# Shaping a minibinder against a DNA-binding protein

The target was a DNA-binding protein, or possibly one domain of it, and the binder was a helical miniprotein of 84 residues.

Target sequence: MTGPAEEPFIAAVKPLVDAMGGEMLPPDEAGLEDVVLSWEGADVVAVRLPQLADSLDHILAAMERRQGRPLADLDRRTKQEVVRALEARGAFAVRHGVETVASALGVSRFTVYNYLNREKGT

Starting binder sequence: SPDIFVVLIQLKVVLPAVAYLIKAGLKGKIKKSEAIKILEKLISKLEKIYKKVKKEGEDKELEKRIKKILKVLKKLLKKAKKSS

The predicted pose of the binder on its target:
Amino acid sequence: MTGPAEEPFIAAVKPLVDAMGGEMLPPDEAGLEDVVLSWEGADVVAVRLPQLADSLDHILAAMERRQGRPLADLDRRTKQEVVRALEARGAFAVRHGVETVASALGVSRFTVYNYLNREKGT
Amino acid sequence: SPDIFVVLIQLKVVLPAVAYLIKAGLKGKIKKSEAIKILEKLISKLEKIYKKVKKEGEDKELEKRIKKILKVLKKLLKKAKKSS
Repeated sequence: MTGPAEEPFIAAVKPLVDAMGGEMLPPDEAGLEDVVLSWEGADVVAVRLPQLADSLDHILAAMERRQGRPLADLDRRTKQEVVRALEARGAFAVRHGVETVASALGVSRFTVYNYLNREKGT
Repeated sequence: SPDIFVVLIQLKVVLPAVAYLIKAGLKGKIKKSEAIKILEKLISKLEKIYKKVKKEGEDKELEKRIKKILKVLKKLLKKAKKSS
């Protein structure tokens, strides 16, 4: 429920949300990847960035074209390198990103998590 | 090289911090030095990403989007510097 003090706040945030290409939605409709903003202890708006999921599918298709074969057909070492490249690009912060990458590689989500753990050394 | 994922992930992380600055400005309760520090950090990070995207020249829409975001943040920084 929006009060009078919330409306100046939402209006002040809107230029940044618009510049980001984001969508505003009711906070009770927010999914896991949406950003919920609060005002005086109450959730007042959520922000969604719809381009993130679409971009992941596009990147995976482009990787398949470069490899000349389905990503699922790559050997284990090359699959690990793909996961590393995708992590560096933020793929695993995208909604269903682990599931999407696992499906494209033909491996389980557990396998993707294992690749991420083995690759998180410095 | 950065891409739209990197930019959008960074903005998703920093959006609550910018919203906090806007809230504090509406209430008149933010310390000038704190607001400037947060905004300068965000702007510096986005300018580094902008330079990489512009140098590669492969995604003009992303360049334009980062430029718009920088304009908004720089306007907020200018306002924060004037509020002492």

The site was largely hydrophobic. Target helices supplied F9, L16, M20 and I59, and strands supplied V35, L37, W39 and V47, with charges at E33, E40 and R89. The binder laid helix 1 along this surface, supported by helix 3. All structures and binding outcomes described here came from computational prediction, and none was measured. Each round altered the best design so far, called the parent.

## Round 1: L15F and A19G

In helix 1, binder L15 lay against target L16, M20, V35 and V47, and binder A19 against target F9 and L37. Swapping in L15F and A19G gave a weaker predicted binder, and both were dropped. No reliable complex emerged. The ring may have crowded the site, or glycine may have loosened the helix.

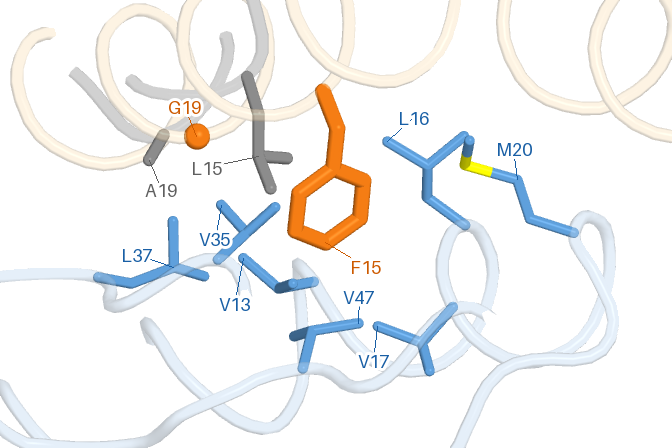
L15F and A19G are shown with old side chains in gray, new ones in orange and target residues, including L16, M20, V35 and L37, in blue. Dashes in these pictures mark polar contacts in a single prediction; the text follows the consensus of the predictions, so the two can differ.

## Round 2: A19S, R65K and I69F

Binder A19 faced target F9 and L37. In helix 3, binder R65 hydrogen-bonded to target Q51 and the M20 backbone, while binder I69 touched target A19 and M20. This form was predicted to grip less tightly and was discarded. Its placement was uncertain, but a hydroxyl on a nonpolar surface or extra bulk at 69 could have been responsible.

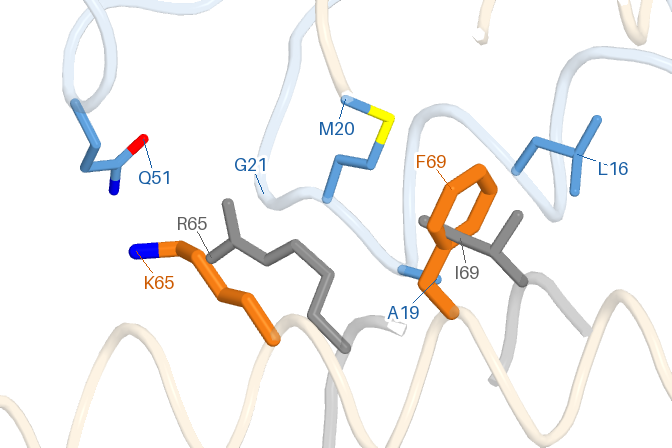
R65K and I69F appear beside target A19, M20 and Q51.

## Round 3: I22A and A80V

Binder I22, in helix 1, touched target F9, A12 and V13; binder A80, in helix 3, made no lasting contact. Under these substitutions predicted binding was better, and the variant became the parent. A22 retained only target F9, V80 stayed clear of the interface, and binder K12 gained a salt bridge to target E33. A smaller residue at 22 may have let the helix settle, although valine could have contributed indirectly.

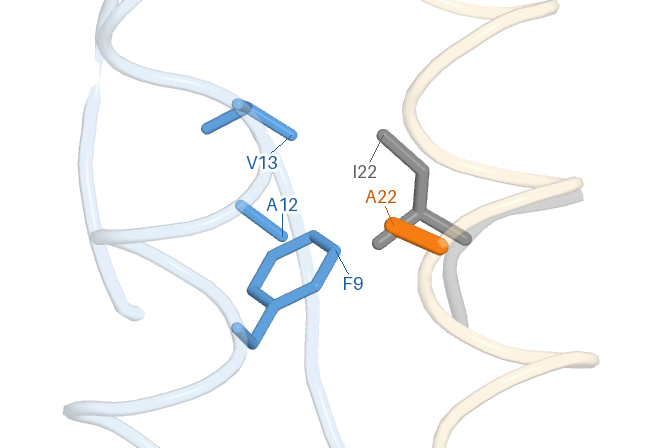
I22A is shown with target F9, A12 and V13.

## Round 4: I4L and K23E

Early in helix 1, binder I4 met target S55 and I59. Farther along, binder K23 touched target F9 and W39 and hydrogen-bonded to the S38 backbone. Introducing the pair made a stronger predicted binder, and both were kept. The binder shifted, with L4 also reaching target G90. E23 kept both aromatic contacts and bonded to the target E40 backbone instead. Leucine's different branching or glutamate's ability to accept a hydrogen bond may have favored this seating.

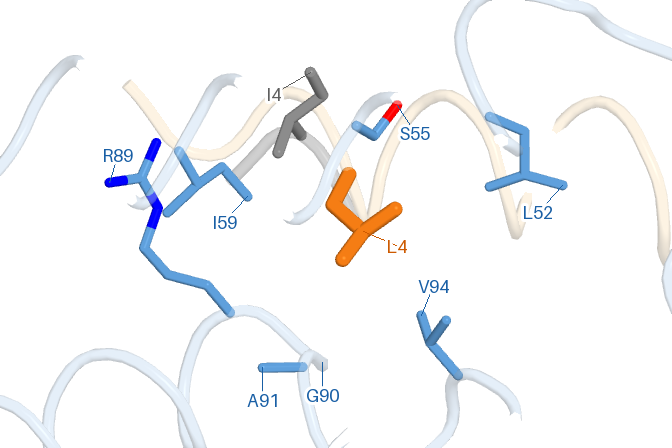
I4L appears among target S55, I59, G90 and V94.

## Round 5: L11I and V14E

In helix 1, binder L11 touched target V35 and L49, and binder V14 touched target L16. The substituted form gripped far less tightly in the prediction, so the parent stood. In a shifted complex, I11 met target M20 and E14 had no steady partner. A carboxylate probably suited the hydrophobic surface poorly, though isoleucine may also have disturbed the fit.

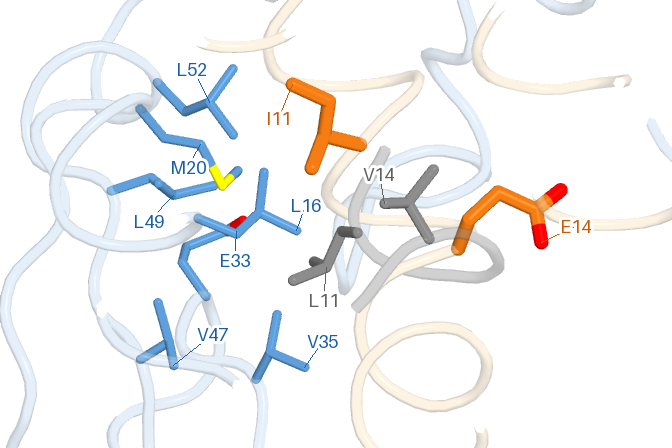
L11I and V14E are shown with target L16, M20, V35 and L49.

## Round 6: L8F and E23L

Binder L8, in helix 1, rested on target L52, while binder E23 engaged target F9, W39 and the E40 backbone. With L8F and E23L, modelled binding was far worse, and neither was retained. The binder could not be placed reliably. Leucine lacks a hydrogen-bonding side chain, and phenylalanine may have been too bulky at 8.

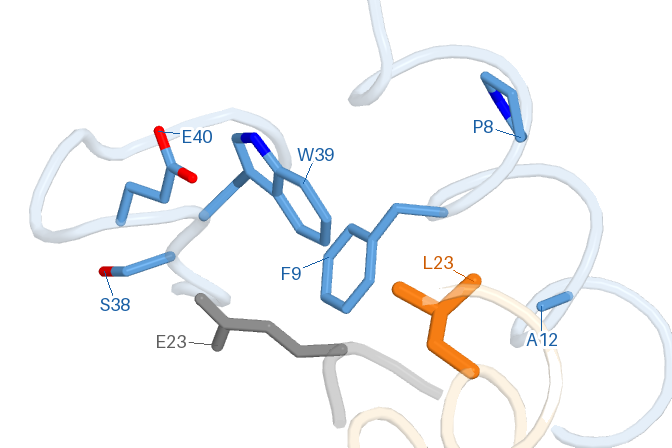
E23L is overlaid on the parent's pose near target F9, W39 and E40.

## Round 7: L8I, L15N and E23R

Binder L8 and E23 had the same partners as before, and binder L15 sat among target L16, M20, L37 and V47. The three swaps left a far weaker predicted binder, which was set aside. No dependable arrangement was found. Burying a polar amide at 15 was a plausible cost, inseparable from the other changes.

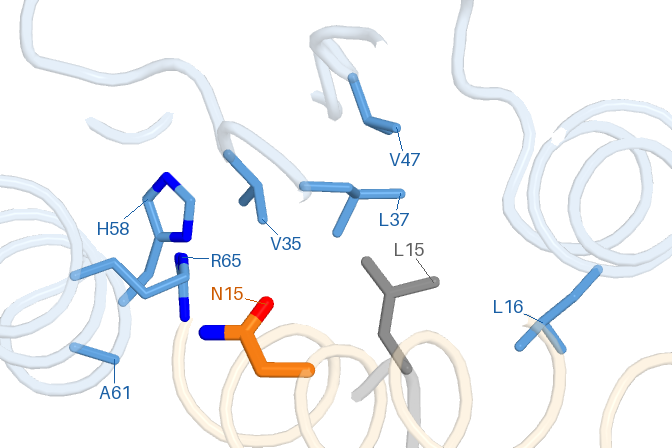
L15N appears with target L16, V35, L37 and V47.

## Round 8: L4F, L8N and A19I

Binder L4 contacted target S55, I59 and G90; binder L8, target L52; and binder A19, target F9 and L37. The resulting form had a much looser predicted grip and was dropped. Its binding geometry was unresolved. Enlarging two contact residues while making another polar may have spoiled the helix's fit.

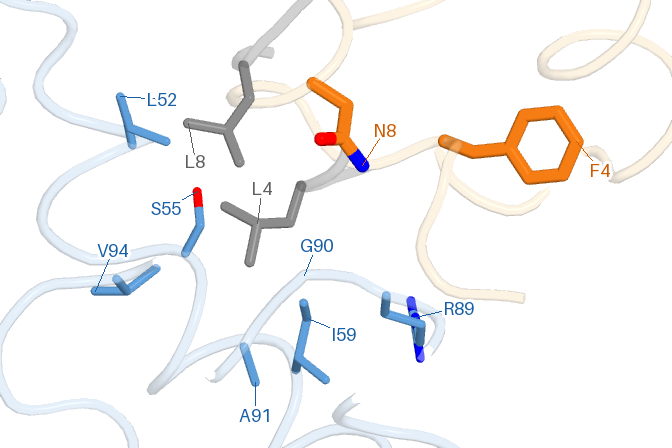
L4F and L8N are superimposed on the parent's pose beside target L52, S55 and I59.

## Round 9: P2V, P16W and R65K

Binder P2, in the opening loop, grazed target R89. Binder P16, within helix 1, had no steady contact, and binder R65 touched target M20. Under these substitutions computed binding was far better, and all three were carried forward.

The V2 backbone hydrogen-bonded to target R89, and neighboring binder D3 to the target G90 backbone. W16 lay on target V35, while K65 touched target M20 and P50 and bonded to the M20 backbone. Replacing proline frees a backbone amide, which may have steadied the helix and helped the loop engage, but no substitution was tested alone.

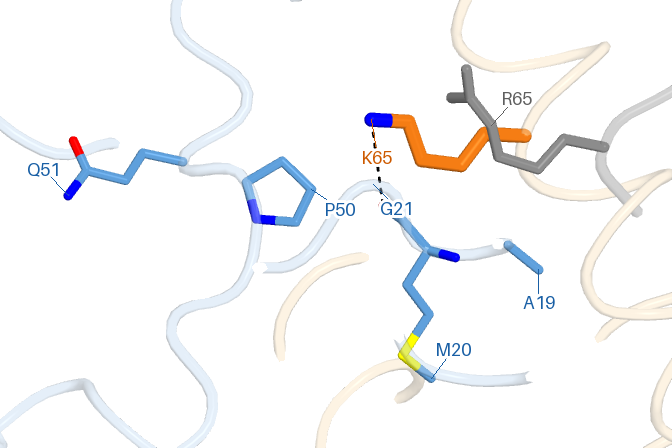
R65K is shown beside target M20, P50 and Q51.

## Round 10: V14E and E58G

Binder V14 touched target L16 and M20. Binder E58, in a loop, touched target A62 and formed salt bridges with target R66 and R89. Swapping in the pair greatly weakened predicted binding, and the parent remained. No credible complex resulted. This second setback with V14E suggested that charge was unwelcome there, although glycine also removed the loop's salt-bridging side chain.

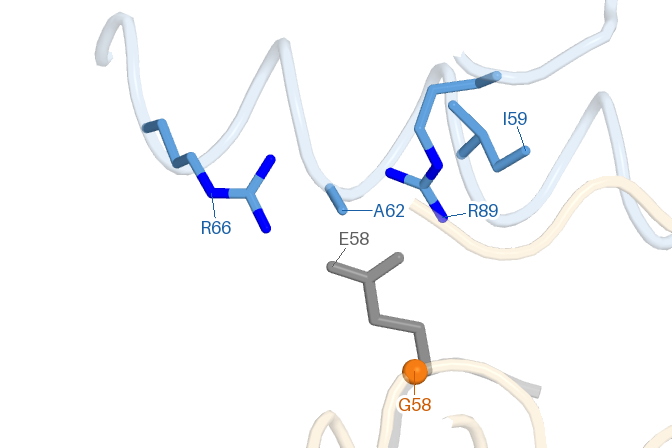
E58G is laid onto the parent's pose near target A62, R66 and R89.

## Round 11: E23Y and D59Y

Binder E23 met target F9, W39 and the E40 backbone. Binder loop residue D59 touched target H58 and hydrogen-bonded to target S55. The double-tyrosine form was expected to hold far less tightly and was discarded. Y23 kept the aromatic contacts without the backbone bond. Y59 reached target I59 and bonded to target R89, which lost its contacts with binder S1 and V2, so it may have competed with the opening loop.

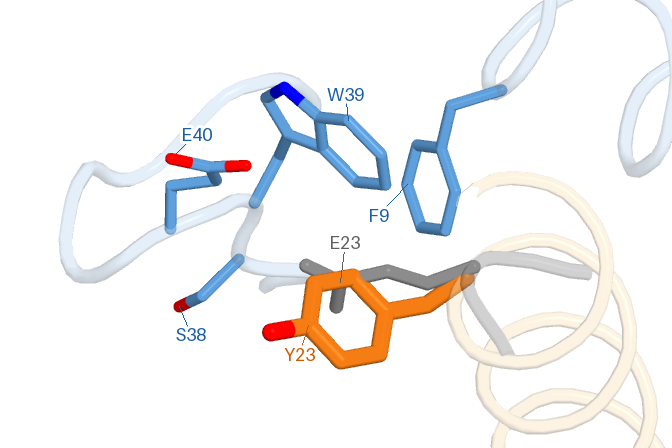
E23Y appears with target F9, S38, W39 and E40.

## Round 12: V18A and K27A

In helix 1, binder V18 covered target L16, while binder K27 lay on target W39 and formed a salt bridge with target E40. With both alanines, predicted binding was far worse, and neither was kept. Placement became uncertain, perhaps because the shortened side chains gave up both hydrophobic contact and charge pairing.

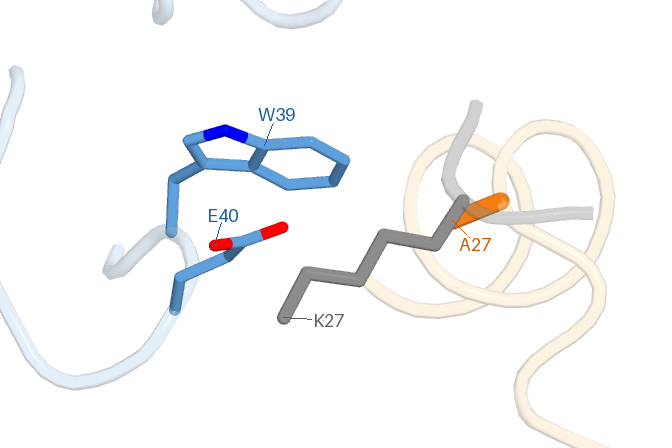
K27A is shown beside target W39 and E40.

## Round 13: L8Y and K65R

Binder L8 touched target L52 and A93, and binder K65 engaged target M20 and P50. These swaps produced a weaker modelled binder, leaving the parent in place. R65 reproduced lysine's contacts, whereas Y8 exchanged target A93 for L49, and binder D3 lost its bond to target G90. This pointed tentatively to the ring at 8.

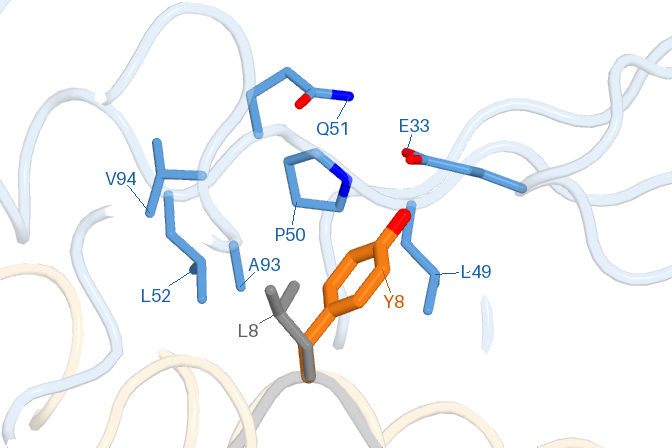
L8Y appears among target L49, L52 and A93.

## Round 14: D3K and L8I

Binder D3 hydrogen-bonded to the target G90 backbone, and binder L8 spanned target L52 and A93. This form was predicted to grip less firmly and was dropped. K3 touched target A88 and R89 without the bond, I8 lost target A93, and binder L4 lost target S55 and G90. A positive charge beside arginine, or altered branching at 8, may have loosened this end.

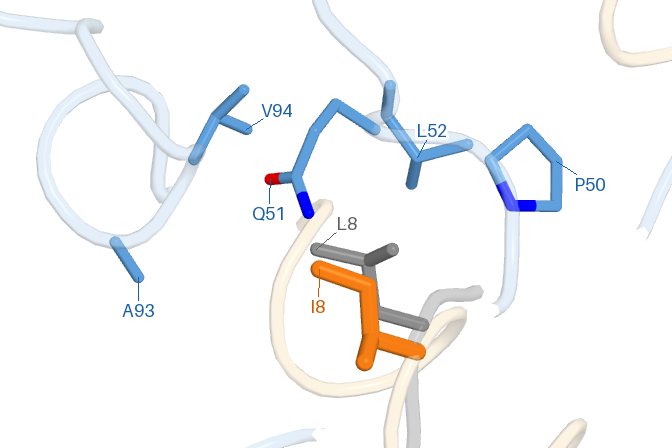
L8I is shown with target L52, A93 and V94.

## Round 15: L8N and A19K

Binder L8 adjoined target L52 and A93, and binder A19 adjoined target F9 and L37. Under L8N and A19K, computed binding was far worse, so the parent was retained. No trustworthy pose emerged. Both substitutions put polar groups against nonpolar surfaces, probably with little compensation for shedding water.

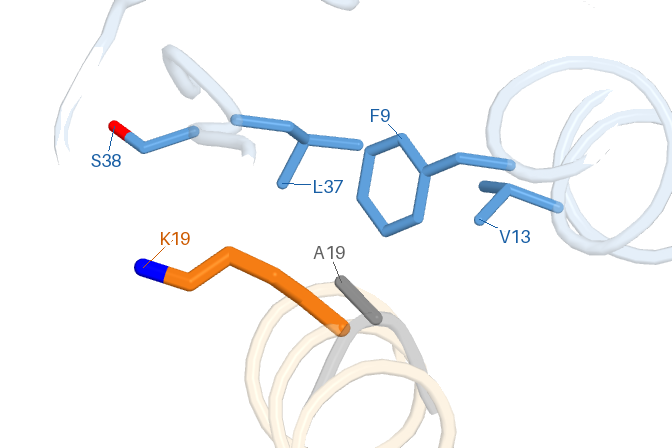
A19K is overlaid on the parent's pose beside target F9, V13 and L37.

## Round 16: D59N and I69Y

Binder D59 contacted target S55 and H58, and binder I69 rested on target A19 and M20. Introducing both changes gave a much weaker predicted binder, which was rejected. Its contacts could not be assigned. As in round 2, an aromatic residue at 69 may have been too large, though D59N could have contributed.

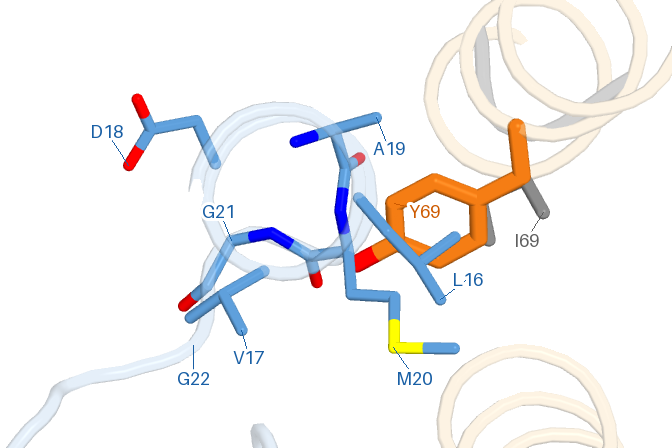
I69Y is superimposed on the parent's pose near target L16, A19 and M20.

## Round 17: L4K and A22G

Binder L4 nestled among target S55, L56, I59, G90 and V94, its backbone bonded to that of target R89. Binder A22 touched target F9. The new form had a far weaker predicted hold and was not kept. The complex was poorly defined. Lysine probably suited the largely nonpolar pocket badly, and glycine may have cost both contact and helix stability.

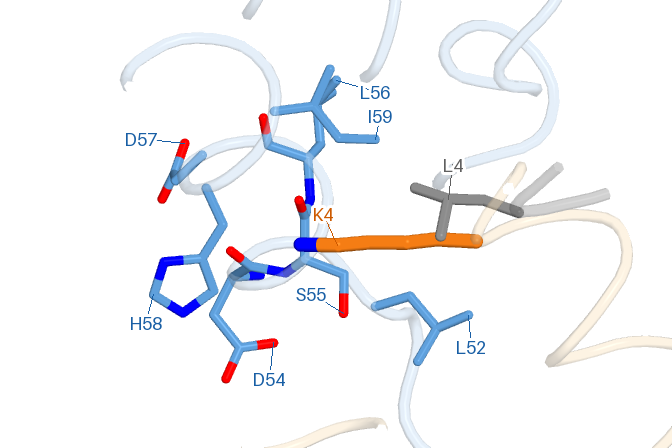
L4K is laid onto the parent's pose beside target S55, L56 and I59.

## Round 18: D59M and K68R

Binder D59 bonded to target S55 and touched target H58; binder K68, in helix 3, touched target A19. Under this pair predicted binding improved, and the variant became the parent. M59 lost the hydrogen bond but lay across target S55, H58 and I59, while R68 added a bond to the target A19 backbone. Flexible nonpolar packing, the new bond or both may explain the gain.

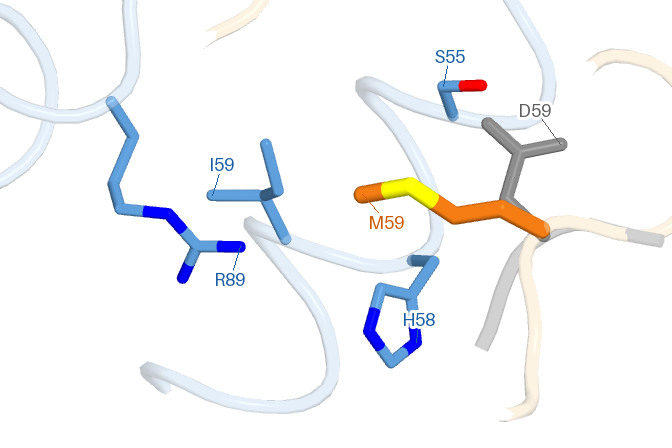
D59M appears with target S55, H58, I59 and R89.

## Round 19: V2I and L62M

Binder V2 bonded through its backbone to target R89, and binder L62, in helix 3, only brushed target L52 and S55. Swapping in V2I and L62M left a far weaker predicted binder, and the parent stood. I2 kept the bond and M62 met target L52. Binder L15 traded target L16 and M20 for L37, hinting at a disturbance elsewhere, but the local contacts did not explain so large a loss.

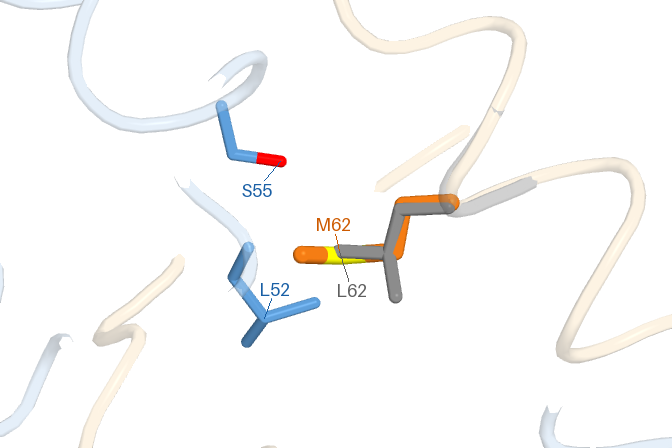
L62M is shown beside target L52 and S55.

## What the target wants from a binder

The best design came from round 18 and was predicted to bind far better than the start. It carried P2V, I4L, P16W, I22A, K23E, D59M, R65K, K68R and A80V.

Final binder sequence: SVDLFVVLIQLKVVLWAVAYLAEAGLKGKIKKSEAIKILEKLISKLEKIYKKVKKEGEMKELEKKIKRILKVLKKLLKKVKKSS

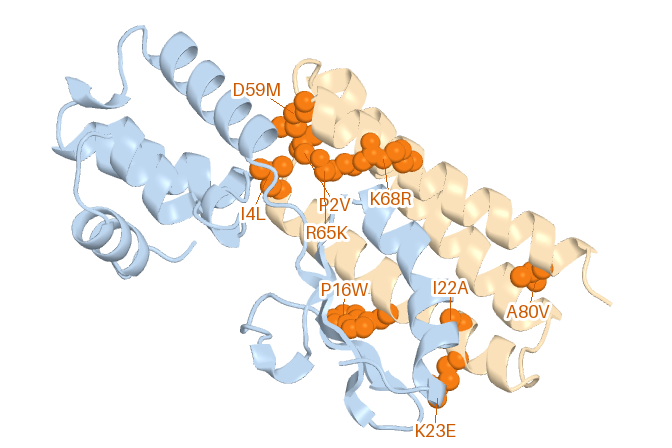
The final complex is shown with the target in pale blue, the binder in pale orange and side chains changed from the start as orange spheres.

Because substitutions came in groups, preferences at single positions remained inferences. The predictions favored an aliphatic face on binder helix 1: L4 in the pocket around target L56, I59 and V94, L8 on target L52, and L11, V14, L15 and V18 over the target L16 and M20 patch. They also favored small alanines at 19 and 22 against target F9, and tryptophan over proline at 16 beside target V35.

Around this face, the favored designs made polar links, with binder positions 2 to 4 bonding to target R89 and G90, and binder E23 and K27 to target E40. Binder M59 added packing on target H58 and I59, while binder K65, R68 and I69 gathered around target A19 and M20.

The predictions disfavored variants with polar or charged residues at binder positions 4, 8, 14, 15 or 19, aromatic rings at 4, 8, 15 or 69, or glycine at 19 or 22, as well as those that gave up the polar links of D3, E23 or K27.